# Minibinder variants against an archaeal YhbY family RNA-binding protein

The target is a YhbY family RNA-binding protein from Archaea.

Target sequence: MLPVLRSRAMLLEPAVRIGKNGLTPAVIREIDALLDKRKLVKIKLLKSSMETAEKQQLITAAAKETGALLVQSAGMTFALYREAPGPRPK

Starting binder sequence: QTLAERKYRLLMRKYDELKRKTGRGSEVRSDVDRATALYKKNGGRDSEELLELISNAFYKIEDLLNQ

The two are predicted to dock like this:
């Protein structure tokens, strides 16, 4: 399953872009809705000077807040996968 | 087109981009050569090993492009 997901993620265009405001509740809701529809979502980080630790913390939080599996991260993109509907804080 | 064929085309475009923008193609040449060898051996047909070799080379290139 994971090798197939990594292959599919490679070919995806980013569906969500995270800008200087970071991982806001609105961004989390957008990712959550896309995971419900598509199960696999690619996200692009727009802050090109982000430190590795800052990037990893954001990716970890995005996966946690949406209840999704981190499939791959590389460069300034990462992909999340969720088979079932995730938690839905309002 | 098979999934491997689509991925391989994207890999080669990214490899050309890495060489053009950074000159660092040598850092991934062995990874790309391994993917290319298996791709040719398989006739572009999907296999778990081929799909993984292509993905690994591609993601390494993406990391280098972002440095």
């Amino acid at each position: 399953m994971l090798p197939v997901l990594r292959s599919r993620a490679m070919l995806l265009e980013p569906a969500v872009r995270i800008g200087k405001n970071g991982l806001t509740p609105a961004v989390i809701r957008e990712i959550d809705a896309l995971l419900d529809k598509r199960k696999l979502v690619k996200i692009k980080l727009l802050k090109s000077s982000m430190e590795t630790a800052e990037k990893q913390q954001l990716i970890t939080a995005a996966a946690k807040e949406t209840g999704a599996l981190l499939v791959q991260s590389a460069g300034m993109t990462f992909a999340l996968y969720r088979e079932a509907p995730g938690p839905r804080p309002k | 087109q098979t999934l491997a064929e689509r991925k391989y085309r994207l890999l080669m475009r990214k490899y050309d981009e890495l060489k053009r923008k950074t000159g660092r193609g040598s850092e991934v040449r062995s990874d790309v050569d391994r993917a290319t060898a298996l791709y040719k051996k398989n006739g572009g047909r999907d296999s778990e090993e081929l799909l993984e070799l292509i993905s690994n080379a591609f993601y390494k290139i993406e990391d280098l492009l972002n440095q």

All structures and binding effects here are predicted by computation, and none has been measured.

## 1. Leucine 10 to phenylalanine, tyrosine 59 to glutamate

Changing binder leucine 10 to phenylalanine and tyrosine 59 to glutamate enhances predicted affinity. In helix 1, Phe10 keeps leucine's contact with target Met10 and also reaches Leu11. In helix 3, Glu59 gives up tyrosine's hydrogen bonds to the backbone of target Arg6 and Met10, along with its packing on Met10. It forms a salt bridge with target Arg6 instead and still rests against Gln72 and Ala74.

Elsewhere, binder Leu3, Glu48 and Phe58 pick up target Ser7, Pro3 and Ala74, respectively, while binder Asp63 leaves Ala74. The charge pair plausibly helps, though this variant cannot separate the mutations. Both carry forward in the incumbent, the best design so far.

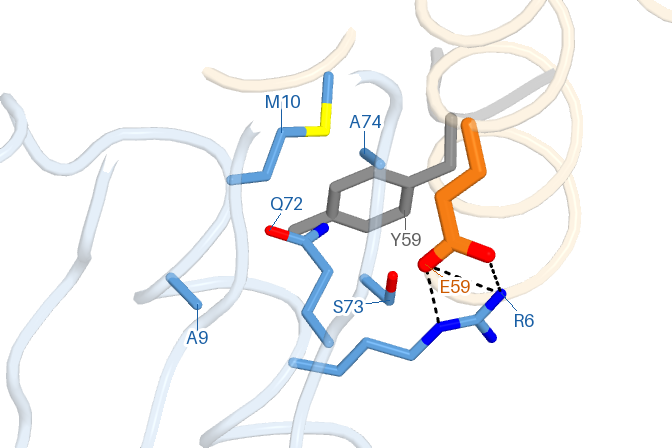
Binder tyrosine 59 (gray) to glutamate (orange), with target residues including Arg6, Met10, Gln72 and Ala74 in blue. In every panel, a dashed line is a polar contact in that particular model; the text counts only contacts that most of the models share.

## 2. Arginine 6 to tyrosine, serine 55 to alanine

Judged against the incumbent, arginine 6 to tyrosine with serine 55 to alanine confers greatly diminished predicted binding. In the incumbent, binder Arg6 lies against target Leu11, and binder Ser55 against target Arg6. The variant cannot be placed reliably on the target, so its contacts offer no explanation. Neither mutation is kept.

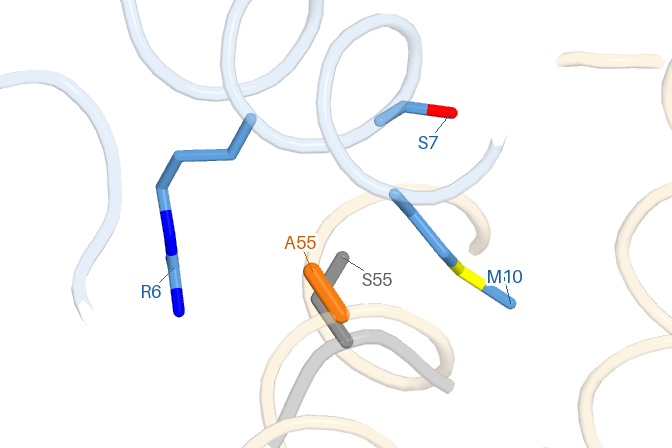
Binder serine 55 to alanine, beside target Arg6, Ser7 and Met10.

## 3. Lysine 7 to leucine, asparagine 66 to aspartate

If you change lysine 7 to leucine and asparagine 66 to aspartate, modelled binding stays about level. Binder Leu7 still covers target Ser7, Met10 and Leu11 but cannot hydrogen-bond to Ser7 as lysine does. Binder Asp66 stays on the target's Gly75–Met76 loop and adds a hydrogen bond to the Met76 backbone. These bonds may offset each other or both matter little. The incumbent stands.

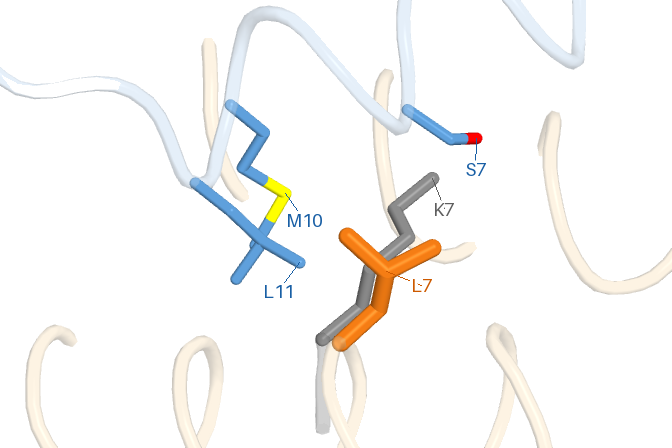
Binder lysine 7 to leucine, beside target Ser7, Met10 and Leu11.

## 4. Lysine 7 to alanine, glutamate 59 to leucine

Once lysine 7 to alanine and glutamate 59 to leucine are in the sequence, affinity is expected to be roughly unchanged. Binder Ala7 only grazes lysine's former partners, and Leu59 keeps target Gln72 and Ala74 without the salt bridge. Binder Asn56 loses its hydrogen bond to target Arg6, and binder Asn66 leaves target Met76.

In return, binder Leu3 gains target Val4 and Arg8, and binder Glu48 hydrogen-bonds to the backbone of target Met1. Gains near the target's N-terminus may balance the losses. The variant is set aside.

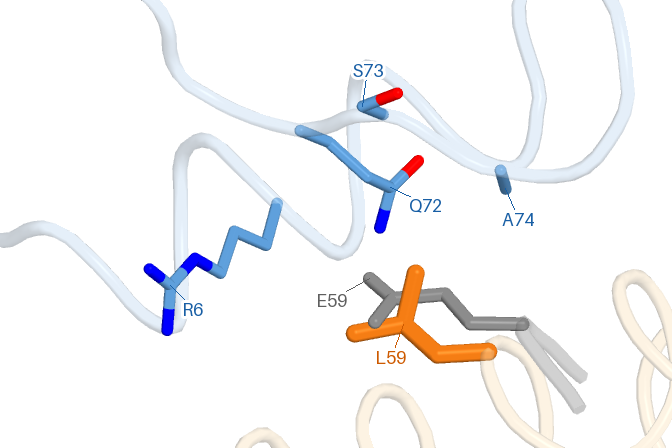
Binder glutamate 59 to leucine, beside target Arg6, Gln72, Ser73 and Ala74.

## 5. Lysine 7 to leucine, glutamate 62 to arginine

Lysine 7 to leucine with glutamate 62 to arginine is evaluated for binding, and the predicted effect is strongly unfavorable. No dependable model of the complex emerges. Since Leu7 is tolerated in variant 3, suspicion falls on Arg62, which puts a longer, oppositely charged side chain where the binder meets target Ala74. The incumbent is retained.

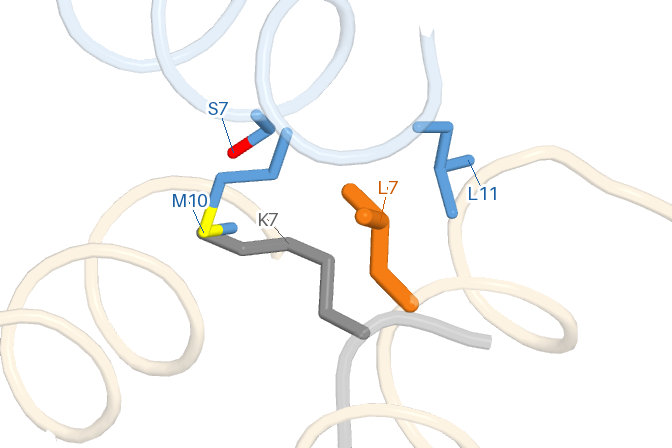
Binder lysine 7 to leucine, with target Ser7, Met10 and Leu11.

## 6. Glutamate 59 to tyrosine

For glutamate 59 to tyrosine, the computed binding call is much weakened relative to the incumbent. Tyrosine recovers its backbone hydrogen bonds to target Arg6 and Met10, but the salt bridge goes. So do the contacts that binder Leu3, Glu48 and Phe58 gain in variant 1, while Asp63 returns to target Ala74.

This reversal isolates position 59 and credits glutamate. With leucine tolerated in variant 4, the advantage probably involves shedding the bulky ring as well as pairing charges. Glu59 stays.

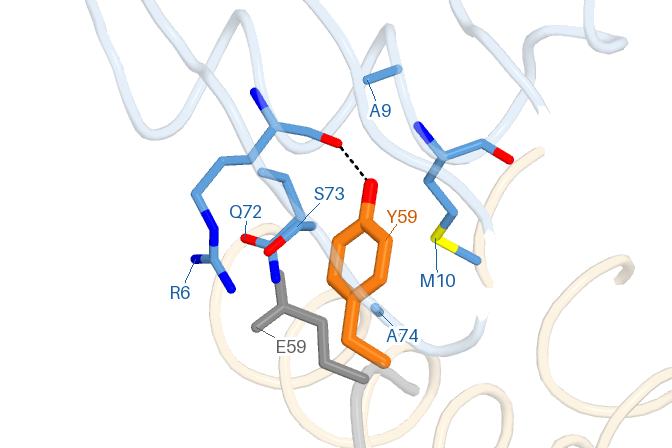
Binder glutamate 59 to tyrosine, near target Arg6, Met10, Gln72 and Ala74.

## 7. Phenylalanine 10 to isoleucine, glutamate 62 to lysine

Changing phenylalanine 10 to isoleucine and glutamate 62 to lysine sharply reduces predicted affinity. Binder Phe10 normally covers target Met10 and Leu11, and Glu62 meets target Ala74, but where their replacements sit is uncertain. A positive charge at 62 again accompanies a large loss, although Ile10 could contribute. Both mutations are dropped.

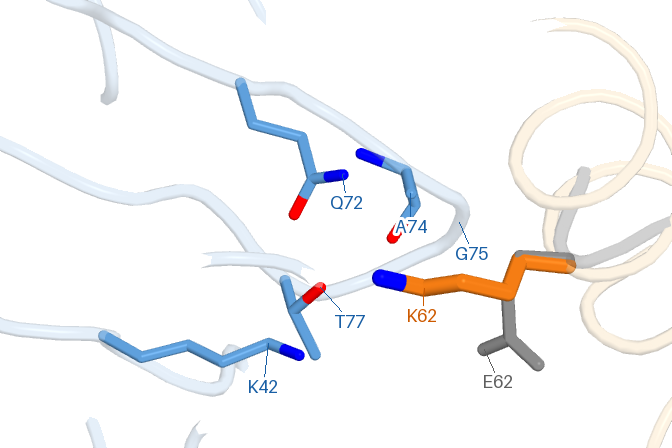
Binder glutamate 62 to lysine, overlaid on the earlier design's pose near target Lys42, Gln72, Ala74 and Thr77.

## 8. Leucine 51 to alanine, serine 55 to phenylalanine

Compared with the incumbent, leucine 51 to alanine with serine 55 to phenylalanine confers far poorer modelled binding. In the incumbent, binder Leu51 just brushes target Ser7, while Ser55 sits against target Arg6. A phenyl ring may not fit serine's space, but the variant has no trustworthy bound arrangement and neither mutation is tested alone. The incumbent remains.

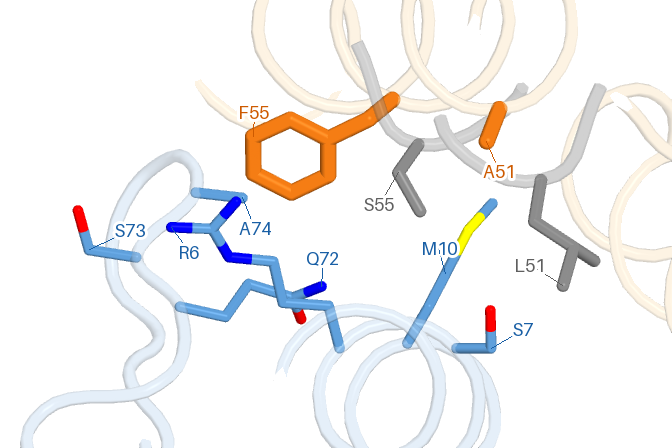
Binder serine 55 to phenylalanine and leucine 51 to alanine, near target Arg6, Ser7, Met10 and Gln72.

## 9. Leucine 3 to phenylalanine

If you change leucine 3 to phenylalanine, predicted binding goes down steeply. Near the start of binder helix 1, leucine touches target Ser7, whereas phenylalanine also reaches Arg8 and Leu11. The contacts do not explain the loss, and a wider footprint is evidently no guarantee of improvement. Leu3 is kept.

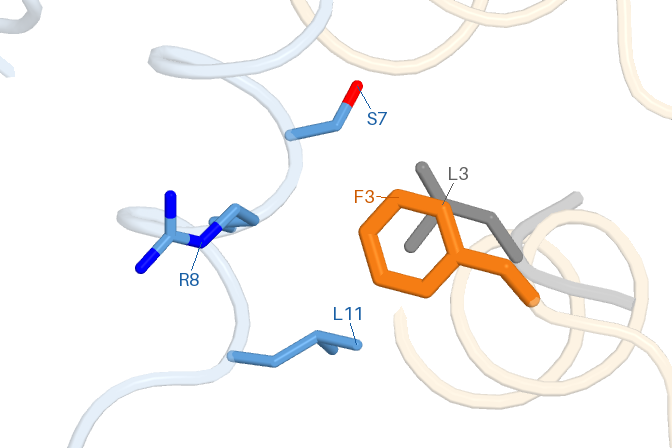
Binder leucine 3 to phenylalanine, beside target Ser7, Arg8 and Leu11.

## 10. Phenylalanine 58 to leucine

Once phenylalanine 58 to leucine is in place, affinity is expected to be much lower. Binder Phe58 spans Met10 in the target's helix and Ala74 in its strand. The leucine variant cannot be positioned with confidence, but a reasonable inference is that bridging these surfaces takes the larger, flat ring. Phe58 stays.

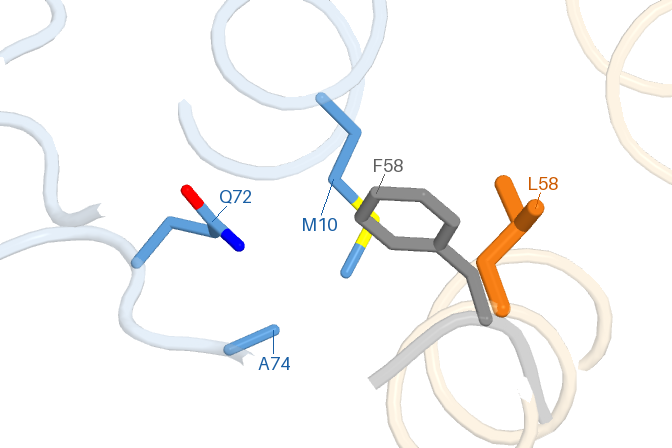
Binder phenylalanine 58 to leucine, beside target Met10, Gln72 and Ala74.

## 11. Glutamate 59 to tryptophan, asparagine 66 to threonine

Glutamate 59 to tryptophan with asparagine 66 to threonine is assessed for binding, and the prediction is strongly unfavorable. The complex is too uncertain to read contacts from. Tryptophan cannot form the salt bridge with target Arg6 and, like tyrosine, may be too bulky here. An effect of Thr66 at the target's Gly75–Met76 loop cannot be excluded. Neither carries forward.

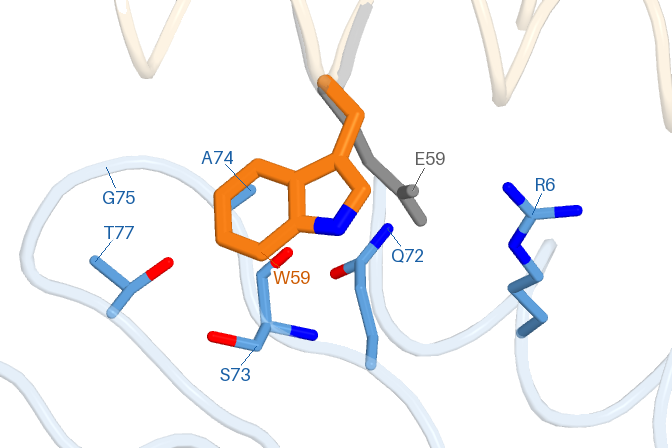
Binder glutamate 59 to tryptophan, overlaid on the earlier design's pose near target Arg6, Gln72, Ala74 and Gly75.

## 12. Leucine 51 to methionine, glutamate 59 to alanine

For leucine 51 to methionine with glutamate 59 to alanine, the computed binding call is severely weakened, and the binder's placement is unresolved. Binder Leu51 has only a glancing contact with target Ser7 to lose. Ala59 lacks both the charge for target Arg6 and leucine's reach toward Gln72 and Ala74, making it the likelier, though unproven, cause. The incumbent holds.

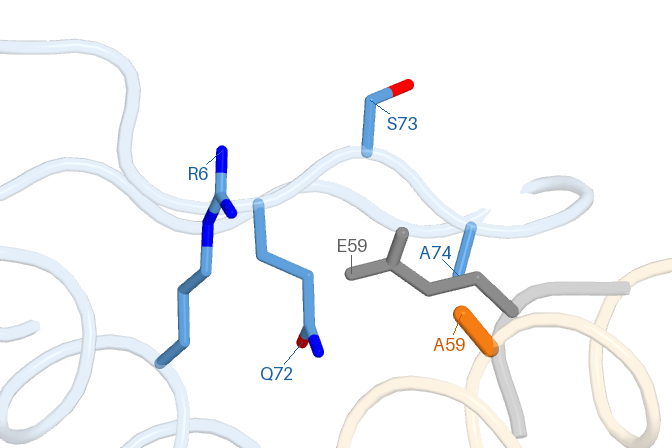
Binder glutamate 59 to alanine, beside target Arg6, Gln72, Ser73 and Ala74.

## 13. Lysine 7 to leucine

The lysine 7 to leucine substitution alone is about neutral for predicted affinity. Packing on target Ser7, Met10 and Leu11 persists without the hydrogen bond. Binder Glu52 gains target Pro3, while binder Leu3 loses target Ser7. Lysine's hydrogen bond appears dispensable, and the case against Arg62 in variant 5 grows stronger. The mutation is not adopted.

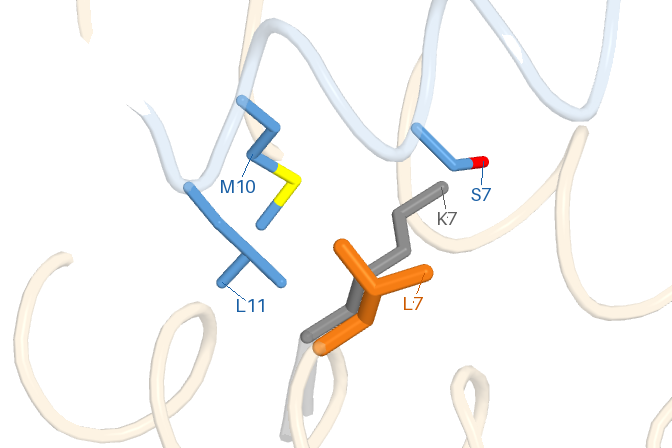
Binder lysine 7 to leucine, near target Ser7, Met10 and Leu11.

## 14. Phenylalanine 10 to valine, asparagine 66 to aspartate

Judged against the incumbent, phenylalanine 10 to valine with asparagine 66 to aspartate confers improved predicted binding. Binder Val10 keeps target Met10 but releases Leu11, and Asp66 lies on target Gly75 and Met76 just as asparagine does. The contacts give no clear reason for the gain. Asp66 also appears in the neutral variant 3, hinting that the smaller residue at 10 helps, but neither mutation is isolated. Both enter the new incumbent.

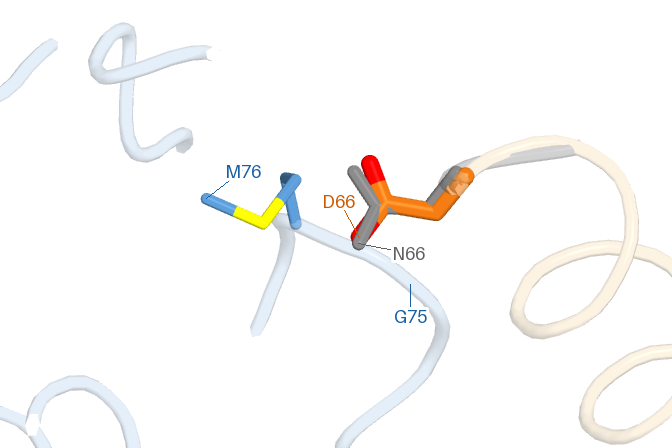
Binder asparagine 66 to aspartate, beside target Gly75 and Met76.

## 15. Glutamate 48 to glutamine, aspartate 63 to glutamate

If you change glutamate 48 to glutamine and aspartate 63 to glutamate, modelled binding falls sharply. Binder Gln48 loses target Pro3 and finds no lasting partner. Binder Glu63 keeps the hydrogen bond to the backbone of target Gly75 and adds a salt bridge with target Lys55, yet binder Phe58 loses target Ala74. Either mutation may unsettle the seating of helix 3 enough to outweigh the new charge pair. Both are discarded.

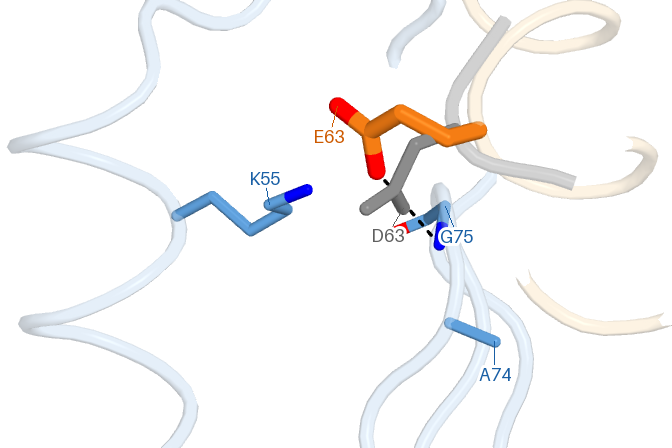
Binder aspartate 63 to glutamate, beside target Lys55, Ala74 and Gly75.

## 16. Lysine 7 to alanine

Once lysine 7 to alanine is in the sequence, affinity is predicted to be higher. Binder Ala7 keeps only target Met10, giving up Leu11 and the hydrogen bond to Ser7. Meanwhile binder Leu3 gains target Val4 and Arg8, and binder Leu51 gains target Pro3.

A short side chain probably lets the target's helix settle closer than lysine or leucine allows. Leu3 makes the same gains in variant 4, where Leu59 may mask the benefit, though the backgrounds differ. Ala7 joins the incumbent.

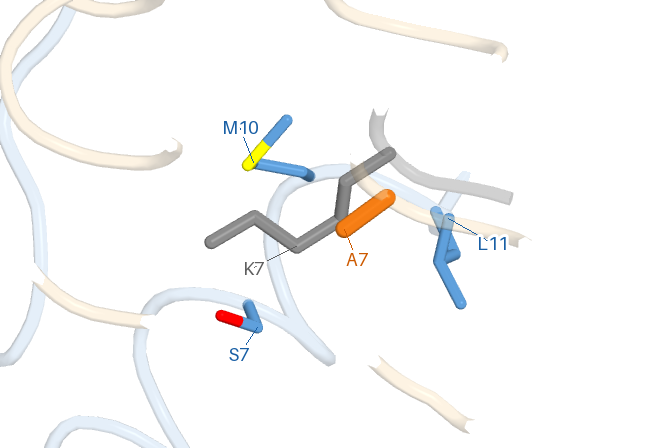
Binder lysine 7 to alanine, beside target Ser7, Met10 and Leu11.

## 17. Leucine 51 to isoleucine, glutamate 62 to glutamine

Leucine 51 to isoleucine with glutamate 62 to glutamine is evaluated for binding, and the computed call is strongly unfavorable. Binder Ile51 keeps target Pro3 but loses Val4, while Gln62 still meets target Ala74 without a negative charge. Altered branching at 51, the missing charge at 62, or both could be responsible. Neither is kept.

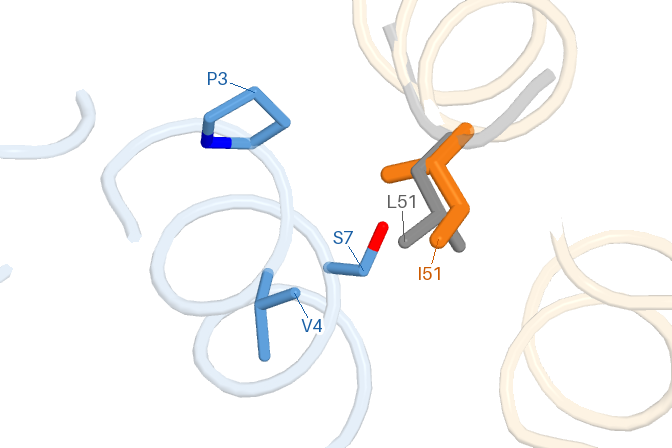
Binder leucine 51 to isoleucine, beside target Pro3, Val4 and Ser7.

## The final design

Variant 16 is the best overall, with a confidently modelled interface and far better predicted binding than the start. Its net mutations are lysine 7 to alanine, leucine 10 to valine, tyrosine 59 to glutamate and asparagine 66 to aspartate.

Final binder sequence: QTLAERAYRVLMRKYDELKRKTGRGSEVRSDVDRATALYKKNGGRDSEELLELISNAFEKIEDLLDQ

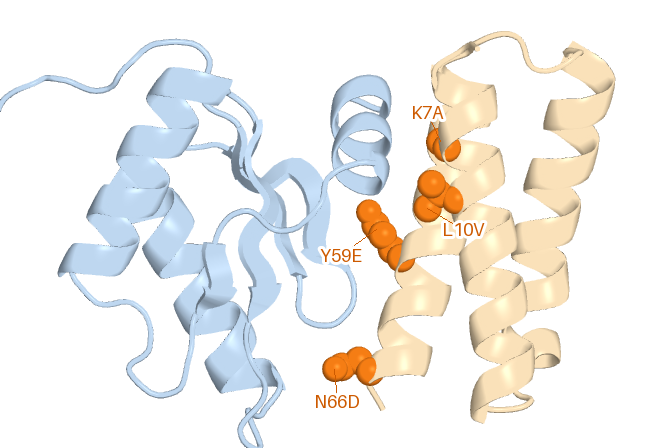
The final complex, with the target pale blue, the binder pale orange and side chains that differ from the start as orange spheres.

## What this target wants from a binder

The predictions favor compact nonpolar side chains on binder helix 1: leucine at 3 against target Val4, Ser7 and Arg8, and alanine at 7 against target Met10. Binder Val10 also meets Met10, though its benefit is seen only alongside Asp66.

On binder helix 3, they most clearly favor phenylalanine at 58, spanning target Met10 and Ala74, and glutamate at 59, paired with target Arg6. Support for the rest comes from paired mutations. It points to binder Glu48 and Leu51 at target Pro3, a small polar Ser55 at target Arg6 and Ser7, and acidic Glu62, Asp63 and Asp66 along target Ala74 to Met76.

The predictions argue against phenylalanine at binder position 3, leucine at 58 and large aromatics at 59. Less certainly, they disfavor alanine at 59, replacing binder Arg6 or Ser55, and neutralizing or reversing the charge at 62. Overall, they seem to reward a close fit of both helices more than extra contacts from any one side chain.